# Fitting a nanobody to an Acinetobacter protein

The surface this nanobody covers is a patchwork of helices, loops and a stretch of strand, where aromatic rings and prolines lie among positively charged side chains. It belongs to the target, a gamma-butyrobetaine hydroxylase-like N-terminal domain-containing protein from Acinetobacter. All complexes here are modelled, and all binding outcomes are predicted from them rather than measured.

Target sequence: MQVKPSDIQFDTEHNLIHFVWENEKTVTLSHDQLRQSCPCAFCRYNKIKKLPVTLVEHVHVVELNSQGYGAQICFSDGHDKGIFPWIYIKNMS

Starting nanobody: QVQLVESGGGLVQPGGSLRLSCAASGRDFSKHDFNWVRQPPGKGLEWVSGIKDDGSRTVYADSVEGRFTIIRDNDKKMVYLQMTSLKTEDTAVYYCAKDIYYGDDDRVYFSSEGQGTQVTVSS

Here is the predicted structure of the unmutated complex.
Amino acid sequence: MQVKPSDIQFDTEHNLIHFVWENEKTVTLSHDQLRQSCPCAFCRYNKIKKLPVTLVEHVHVVELNSQGYGAQICFSDGHDKGIFPWIYIKNMS
Amino acid sequence: QVQLVESGGGLVQPGGSLRLSCAASGRDFSKHDFNWVRQPPGKGLEWVSGIKDDGSRTVYADSVEGRFTIIRDNDKKMVYLQMTSLKTEDTAVYYCAKDIYYGDDDRVYFSSEGQGTQVTVSS
């Protein structure tokens, strides 16, 4: 069972999101980093097939919904099917 | 939360056909992408096919493309997998999943309460 962060902080001045685990490191990610790392089936398929990626400037997280084992993260480009497991986020740079 | 129940599996000869069904309950069926994943004997989960929430795009693993068709019926809250030209390597337990993700180990994961449906392709 993956441990969810104790706090998720939206830093709107710098367009960053801080995922905080008590007594552990904080993982800080940009909105673009999250979008490029979306682990959903269609994003995975596109990556495997090396399909052209439409460049979307300044993608922003518009919604984040906790799902127990991870977060559904919805983006301003309409992409909203990605569920990011907490361990997956924790292992991102 | 959506509950998923798979059915339609069975024993079939190579070259045969089966149609798997996935019955969903819950109120947000039309808001979810759906996928079929399978677990061959002694192996990990393998993604098979996916369909967008509005049905506008279907995608298939290379191993099944041209042989399998994923279909959804939002009115009946059903997802199907029409399988043709079945091969022995298609033997697996098949699961319907609304959300899947890939871990660092490149394995597919999903949260599903279904038991899956067994497909056995053997002469």

Numbering runs sequentially along each chain, with no antibody scheme. Substitutions are always made in the binder, on the best design so far.

## 1. Tyr101Asp

Binder Tyr101 rests against target Pro39, Tyr69 and Pro85. Does Tyr101Asp push the predicted affinity up or down?

Up, by a lot, and the substitution is kept. Asp101 touches target Pro39, Tyr69 and Ile83, hydrogen bonding to Tyr69 and the Ile83 backbone. Binder Tyr109 now meets target Tyr69 and Pro85, and the binder's Lys31 backbone bonds to target Lys81. The short carboxylate probably satisfies polar groups that the ring could not.

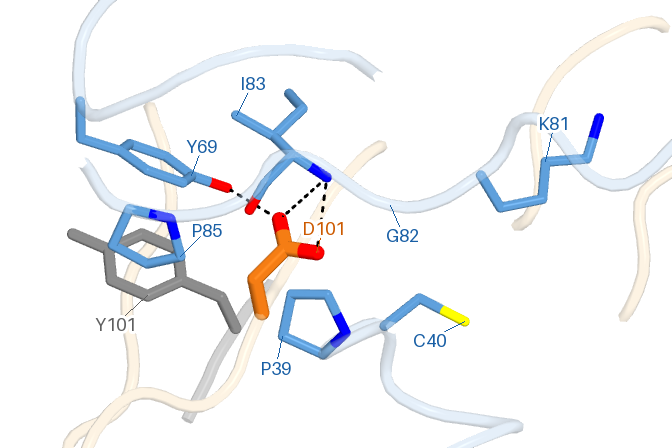
Tyr101Asp, with the old side chain gray, the new one orange, and target residues including Pro39, Tyr69 and Ile83 blue. The close-ups each come from a single predicted structure, whose polar contacts are dashed; only those that persist from model to model count as bonds in the text.

## 2. Arg57Trp

Binder Arg57 lies on target Phe42 and hydrogen bonds to Asn46. How does Arg57Trp compare with the best design so far in predicted affinity?

It falls short, so Arg57 stays. Tryptophan touches target Phe42, Tyr45 and Asn46, but the broader contact apparently cannot repay the lost hydrogen bond.

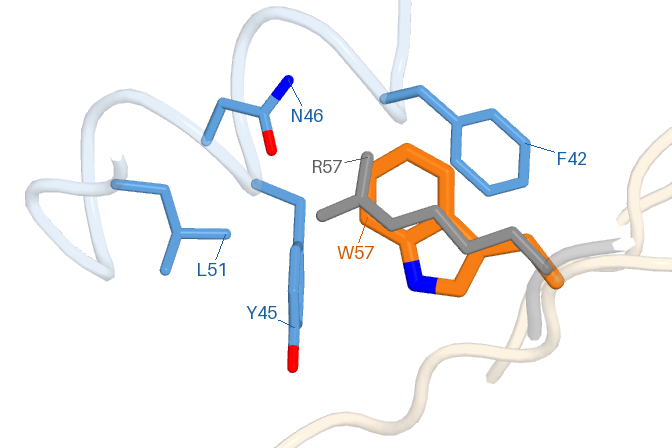
Arg57Trp beside target Phe42, Tyr45 and Asn46.

## 3. Tyr102Phe

Binder Tyr102 touches target Ala41 and Arg44 and shares a backbone hydrogen bond with Pro39. After Tyr102Phe, is the nanobody expected to bind more or less avidly?

More avidly, it seems, and Phe102 is carried forward. The contacts are unchanged and do not explain the gain, though shedding the hydroxyl may make the ring easier to bury.

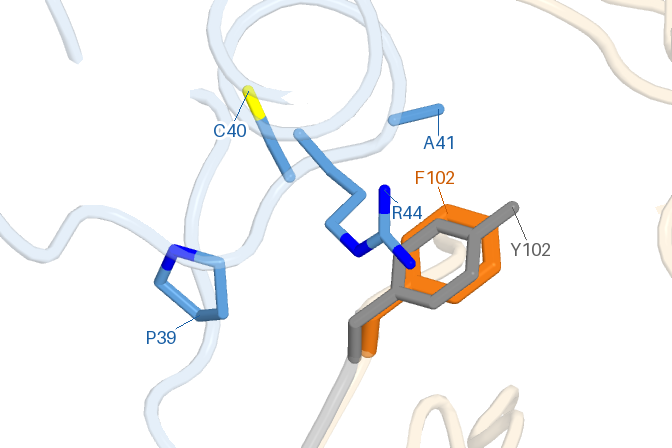
Tyr102Phe beside target Pro39, Ala41 and Arg44.

## 4. Gly103Leu

Binder Gly103 only grazes target Tyr88. Does Gly103Leu improve complementarity at the interface?

No, predicted binding worsens sharply, and glycine stays. Leucine reaches target Pro85, and the binder's Asp105 backbone bonds to target Arg44. However, binder Asp101 and Tyr109 lose their packing against target Tyr69 and Pro85, respectively, and binder Asp104 loses its bond to target Asn91. The added bulk probably distorts the loop.

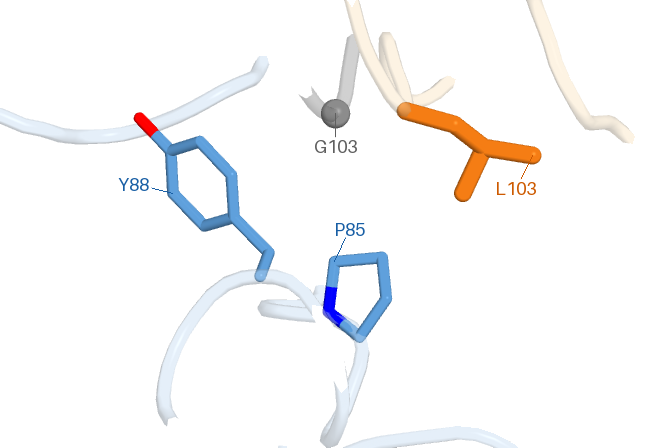
Gly103Leu beside target Pro85 and Tyr88.

## 5. Asp104Phe, Asp106Ala and Tyr109Phe

In the binder, Asp104 hydrogen bonds to target Asn91, Asp106 forms a salt bridge with target Arg44, and Tyr109 leans on target Tyr69 and Pro85. Do Asp104Phe, Asp106Ala and Tyr109Phe make a stronger predicted binder?

No, the modelled binder is weaker, and none is kept. Phe104 meets target Tyr88 and Asn91, Ala106 hardly reaches target Arg44, and Phe109 keeps the old ring's partners. The lost polar bonds may be responsible, but no substitution is isolated.

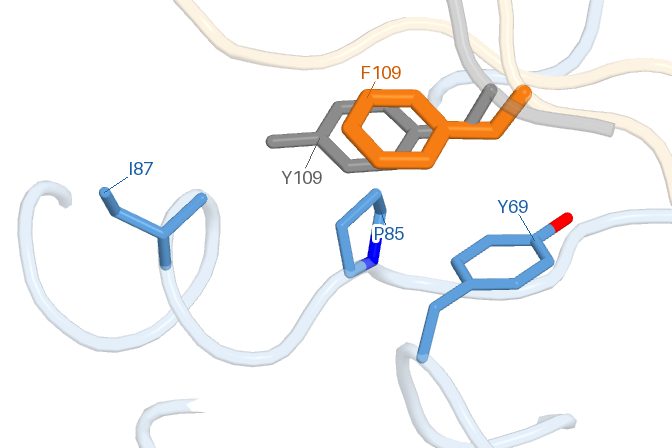
Tyr109Phe beside target Tyr69, Pro85 and Ile87.

## 6. Phe110Val

Binder Phe110 brushes target Tyr69. If Phe110Val is made, would you expect a stronger or weaker binder?

Neither; predicted binding is comparable, and the substitution is not adopted. Valine makes the same glancing contact, suggesting that the ring contributes little.

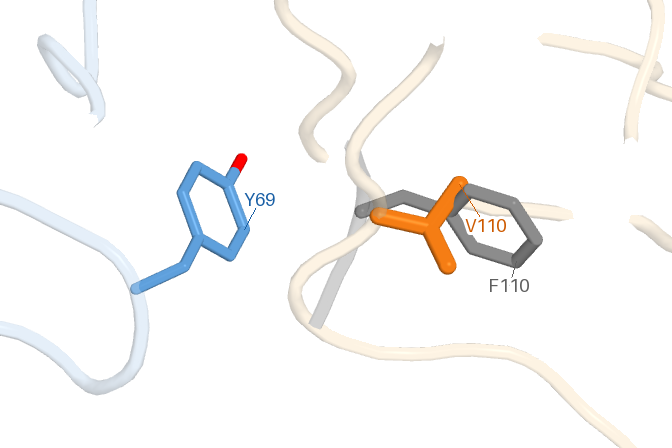
Phe110Val beside target Tyr69.

## 7. Asp33Glu, Asn35Val and Lys52Gly

Binder Asp33 touches target Phe42 and Lys81, binder Asn35 skims target Ala41, and binder Lys52 lies against target Phe42. Do Asp33Glu, Asn35Val and Lys52Gly move the predicted affinity up or down?

Far down, and all are discarded. The model finds no reliable placement for this design, so contacts cannot tell us which substitution does the harm.

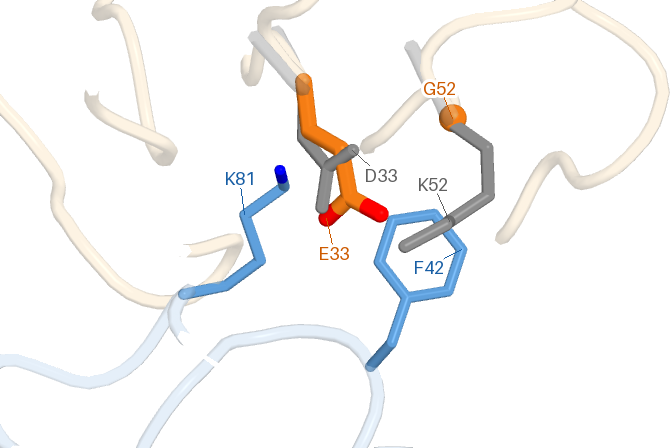
Asp33Glu and Lys52Gly, overlaid on the earlier design's pose, near target Phe42 and Lys81.

## 8. Phe102Leu

Binder Phe102 sits against target Ala41 and Arg44, its backbone bonded to that of Pro39. How does Phe102Leu compare with the best design so far in computed affinity?

It falls far short, and Phe102 stays. Leucine keeps those contacts, but the links from binder Asp104 and Asp106 to target Asn91 and Arg44 disappear. The ring may help position the rest of the loop.

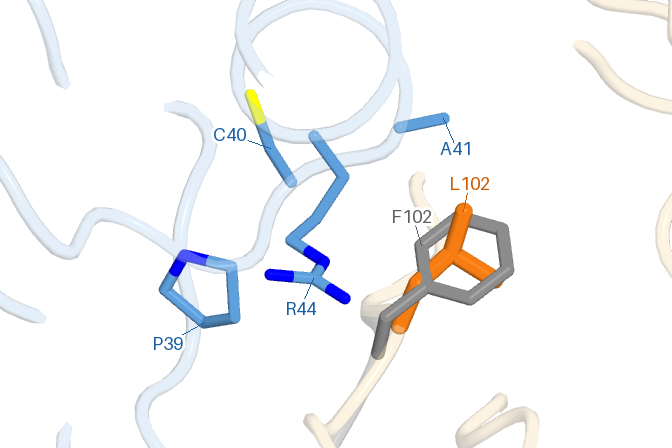
Phe102Leu beside target Pro39, Ala41 and Arg44.

## 9. Phe110Asn

Binder Phe110 has only marginal contact with target Tyr69. After Phe110Asn, is the nanobody predicted to bind more or less avidly?

Apparently neither, and the best design so far stands. Asparagine also just skims target Tyr69, so this position seems too peripheral for polarity to matter much.

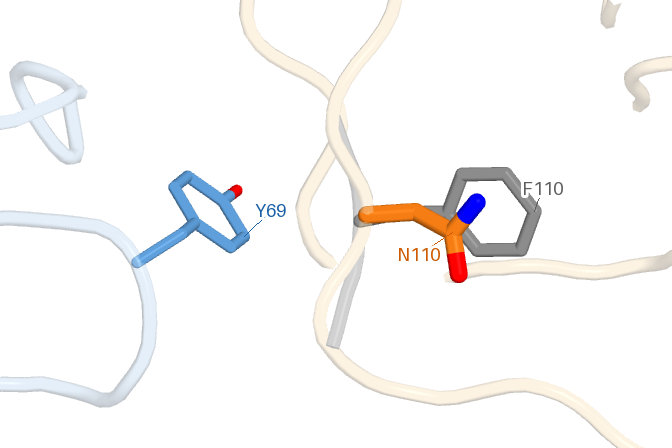
Phe110Asn beside target Tyr69.

## 10. Ile51Trp, Arg57Val and Val59Glu

In the binder, Ile51 grazes target Phe42, Arg57 engages target Phe42 and Asn46, and Val59 rests on target Phe42 and Tyr45. Do Ile51Trp, Arg57Val and Val59Glu improve complementarity?

No, predicted binding is much worse, and none is kept. No dependable complex emerges. Placing a charge against the target's aromatic rings could be costly, but the three effects cannot be separated.

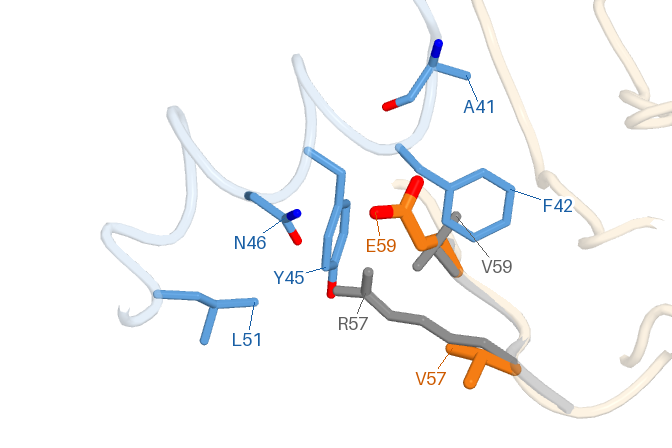
Val59Glu and Arg57Val, overlaid on the earlier design's pose, near target Phe42, Tyr45 and Asn46.

## 11. Asp53Met, Ile100Val and Phe110Val

Binder Asp53 forms a salt bridge with target Lys81. Binder Ile100 lightly touches target Pro39, Cys40, Ala41 and Tyr69, the last also brushed by binder Phe110. Do Asp53Met, Ile100Val and Phe110Val make a stronger predicted binder?

Yes, and all three are carried forward. Met53 gives up the salt bridge and Val110 stays marginal, while Val100 settles against target Ala41 with a hydrogen bond between their backbones. That closer fit may help, but only Phe110Val has been tried alone, with no clear effect.

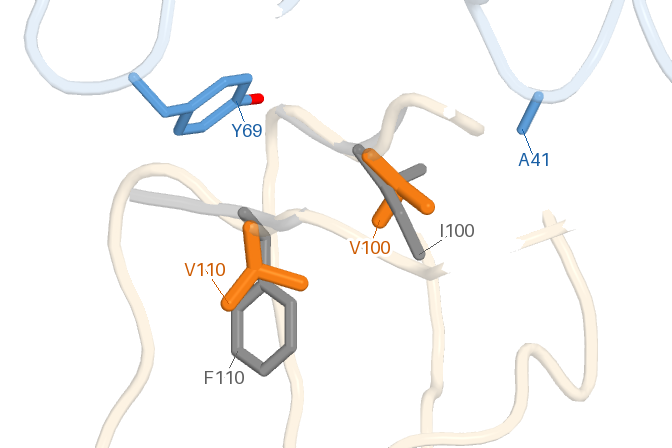
Ile100Val and Phe110Val beside target Ala41 and Tyr69.

## 12. Asp101Tyr, Phe102Tyr and Val110Phe

Binder Asp101 now hydrogen bonds to target Tyr69 and the backbones of Cys40 and Ile83. Binder Phe102 meets target Pro39, Ala41 and Arg44, and binder Val110 skims target Tyr69. With Asp101Tyr, Phe102Tyr and Val110Phe, would you expect a stronger or weaker binder?

Much weaker, by prediction, so all are dropped. Tyr101 lacks aspartate's bonds, Tyr102 keeps the same partners, and Phe110 makes no lasting contact. Binder Tyr109 also leaves target Tyr69 and Pro85. Designs 1 and 3 suggest that both new tyrosines contribute to the decline.

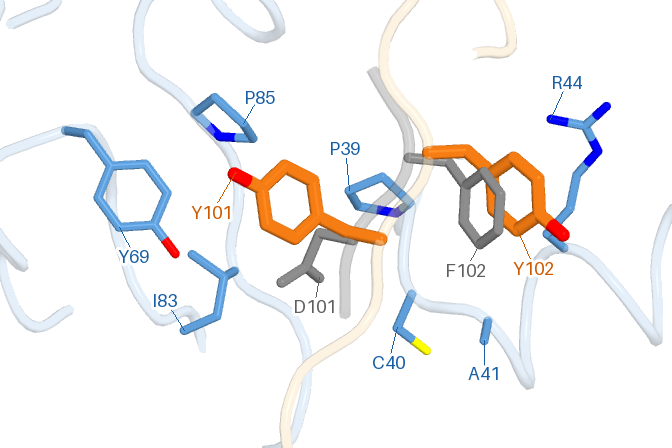
Asp101Tyr and Phe102Tyr among target Pro39, Arg44, Tyr69 and Ile83.

## 13. Asp101Tyr

Binder Asp101 makes its hydrogen bonds while nestled among target Pro39, Tyr69 and Ile83. Does Asp101Tyr alone push the predicted affinity up or down?

Steeply down, and aspartate stays. Tyrosine touches target Pro39, Ile83 and Pro85 without hydrogen bonding, and binder Arg57 slips off target Phe42. This substitution suffices for a large loss, probably by leaving polar groups unpaired.

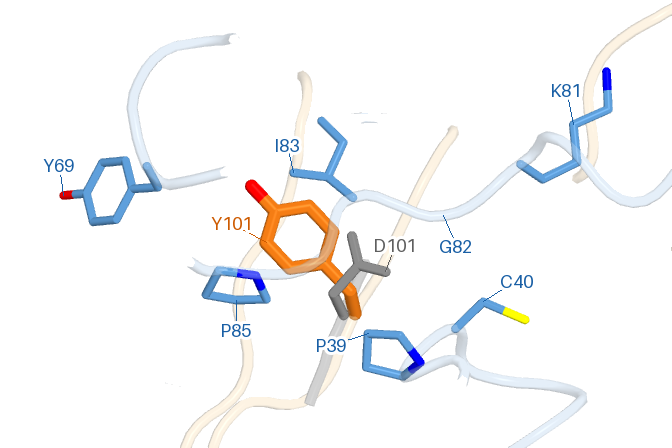
Asp101Tyr among target Pro39, Cys40, Tyr69 and Ile83.

## 14. Asp33Leu, Asp106Gln and Tyr109Lys

In the binder, Asp33 touches target Lys81, Asp106 pairs with target Arg44, and Tyr109 covers target Tyr69 and Pro85. How does a design with Asp33Leu, Asp106Gln and Tyr109Lys compare in predicted affinity?

It falls far short of the best design so far and is set aside. Its position on the target is uncertain. Removing acids and adding lysine may suit this basic surface poorly, though no single substitution can be blamed.

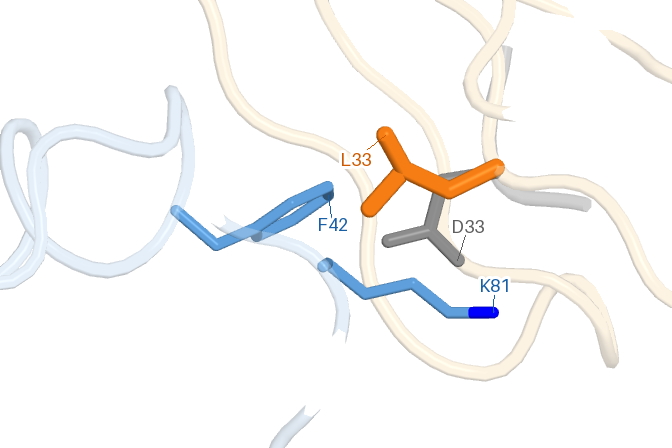
Asp33Leu, overlaid on the earlier design's pose, near target Phe42 and Lys81.

## 15. Tyr109Trp

Binder Tyr109 lies against target Tyr69 and Pro85. After Tyr109Trp, is the nanobody expected to bind more or less avidly?

Apparently neither; modelled binding looks unchanged, and tyrosine stays. Tryptophan keeps both partners and adds target Ile87, but binder Val100 loses its packing against target Ala41. The changes may cancel.

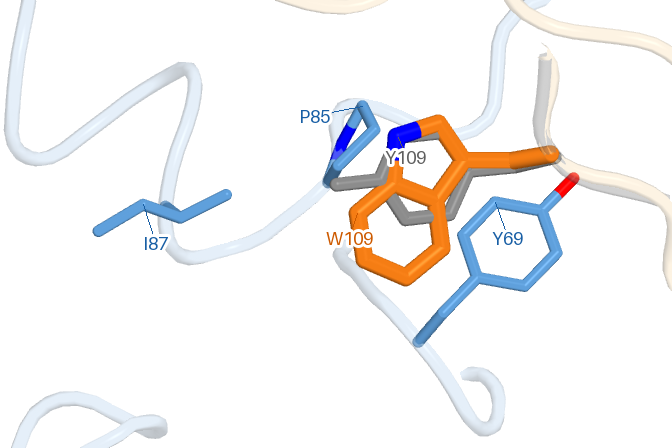
Tyr109Trp beside target Tyr69, Pro85 and Ile87.

## 16. Val100Leu, Phe102Gly and Tyr109Phe

In the binder, Val100 holds target Ala41, Phe102 meets target Pro39, Ala41 and Arg44, and Tyr109 meets target Tyr69 and Pro85. Do Val100Leu, Phe102Gly and Tyr109Phe improve complementarity?

No, predicted binding worsens greatly, and none is kept. There is no trustworthy complex to inspect. Design 8 makes the missing ring at binder position 102 a suspect, without clearing the other substitutions.

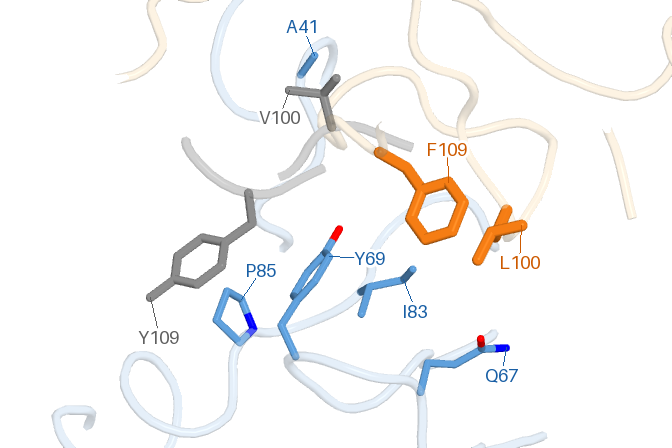
Tyr109Phe and Val100Leu, overlaid on the earlier design's pose, near target Ala41, Tyr69 and Pro85.

## 17. Asp101Ile

Binder Asp101 hydrogen bonds to target Cys40, Tyr69 and Ile83. Is the Asp101Ile design a stronger predicted binder?

No, it is modelled as far weaker and is discarded. Isoleucine touches target Pro39, Cys40, Gly82, Ile83 and Pro85, and binder Tyr109 gains a hydrogen bond to target Gln2. Even extensive nonpolar contact seems unable to replace the carboxylate's bonds.

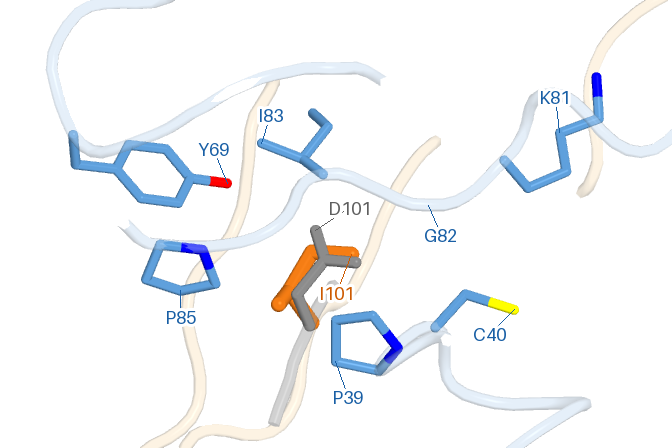
Asp101Ile among target Pro39, Cys40, Gly82, Ile83 and Pro85.

## 18. Asp101Val

Besides hydrogen bonding, binder Asp101 fits against target Pro39, Tyr69 and Ile83. With Asp101Val, would you expect a stronger or weaker binder?

Weaker, in the prediction, so Asp101 remains. Valine meets the same residues plus target Cys40 and Pro85, without the hydrogen bonds. Binder Ser111 gains packing against target Tyr69, while binder Val100 loses it against target Ala41. Being nearer aspartate's size may make valine less damaging than isoleucine or tyrosine.

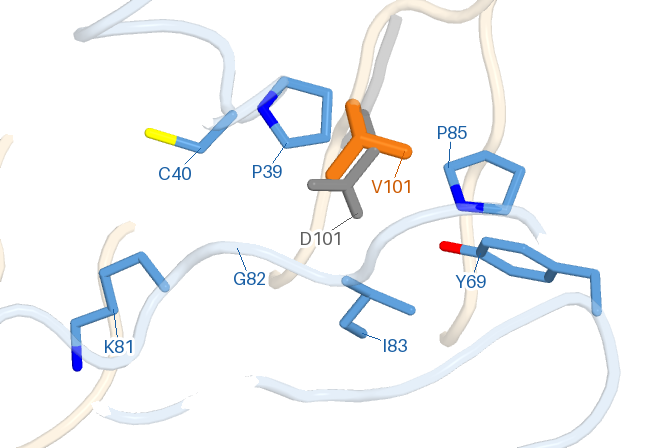
Asp101Val among target Pro39, Cys40, Tyr69 and Ile83.

## 19. Ser111Ile

Binder Ser111 scarcely reaches target Tyr69. Does Ser111Ile push the predicted affinity up or down?

Neither direction, it seems, and serine stays. Isoleucine contacts target Gln67 and Tyr69, and the binder's Tyr109 backbone bonds to target Tyr69. Lost packing between binder Val100 and target Ala41 may offset these gains.

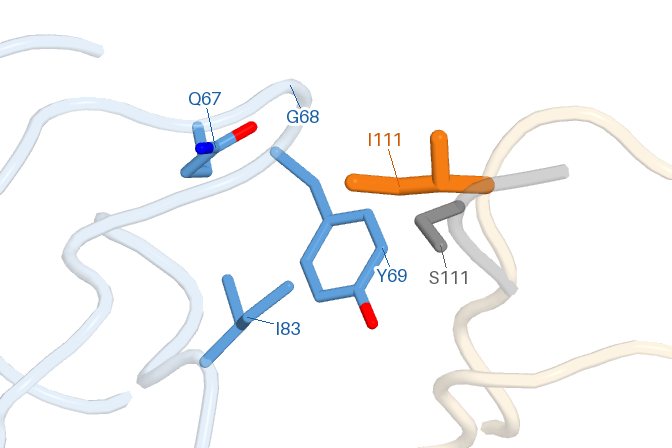
Ser111Ile beside target Gln67 and Tyr69.

## What this target wants from a binder

Design 11 is the best overall, carrying Asp53Met, Ile100Val, Tyr101Asp, Tyr102Phe and Phe110Val. It is predicted to bind far better than the starting nanobody, with a confidently modelled interface.

Its sequence: QVQLVESGGGLVQPGGSLRLSCAASGRDFSKHDFNWVRQPPGKGLEWVSGIKMDGSRTVYADSVEGRFTIIRDNDKKMVYLQMTSLKTEDTAVYYCAKDVDFGDDDRVYVSSEGQGTQVTVSS

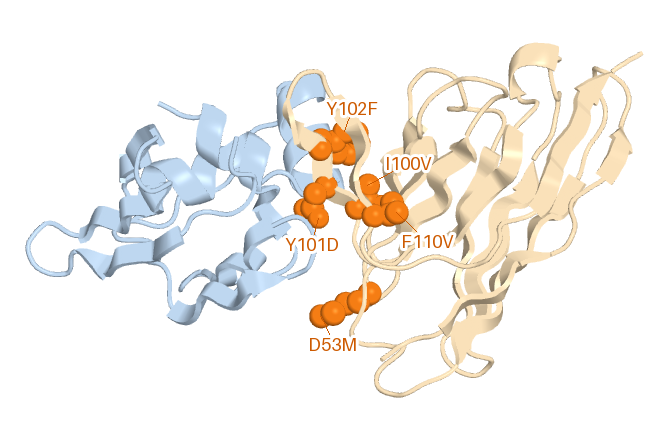
The whole final complex, with the target pale blue, the binder pale orange, and side chains that differ from the start as orange spheres.

The predictions favor an interface built around the binder's third antigen-binding loop. The clearest preference is aspartate at 101, hydrogen bonded to target Tyr69 and the backbones of Cys40 and Ile83. Phenylalanine at 102 fares better than tyrosine or leucine, and glycine at 103 far better than leucine. Binder position 109 accepts tyrosine or tryptophan against target Tyr69 and Pro85. Outside this loop, arginine at 57 suits target Phe42 and Asn46 better than tryptophan does.

Grouped substitutions give more tentative support to binder Val100 against target Ala41, binder Asp104 and Asp106 facing target Asn91 and Arg44, and binder Asp33, Lys52 and Val59 around target Lys81, Phe42 and Tyr45. Binder positions 110 and 111 tolerate the substitutions tried.

The predictions disfavor trading hydrogen bonds for nonpolar bulk, crowding position 103, or removing the ring at 102. A side chain that touches more of this target is not enough to raise predicted affinity, especially when it displaces contacts its neighbors already make.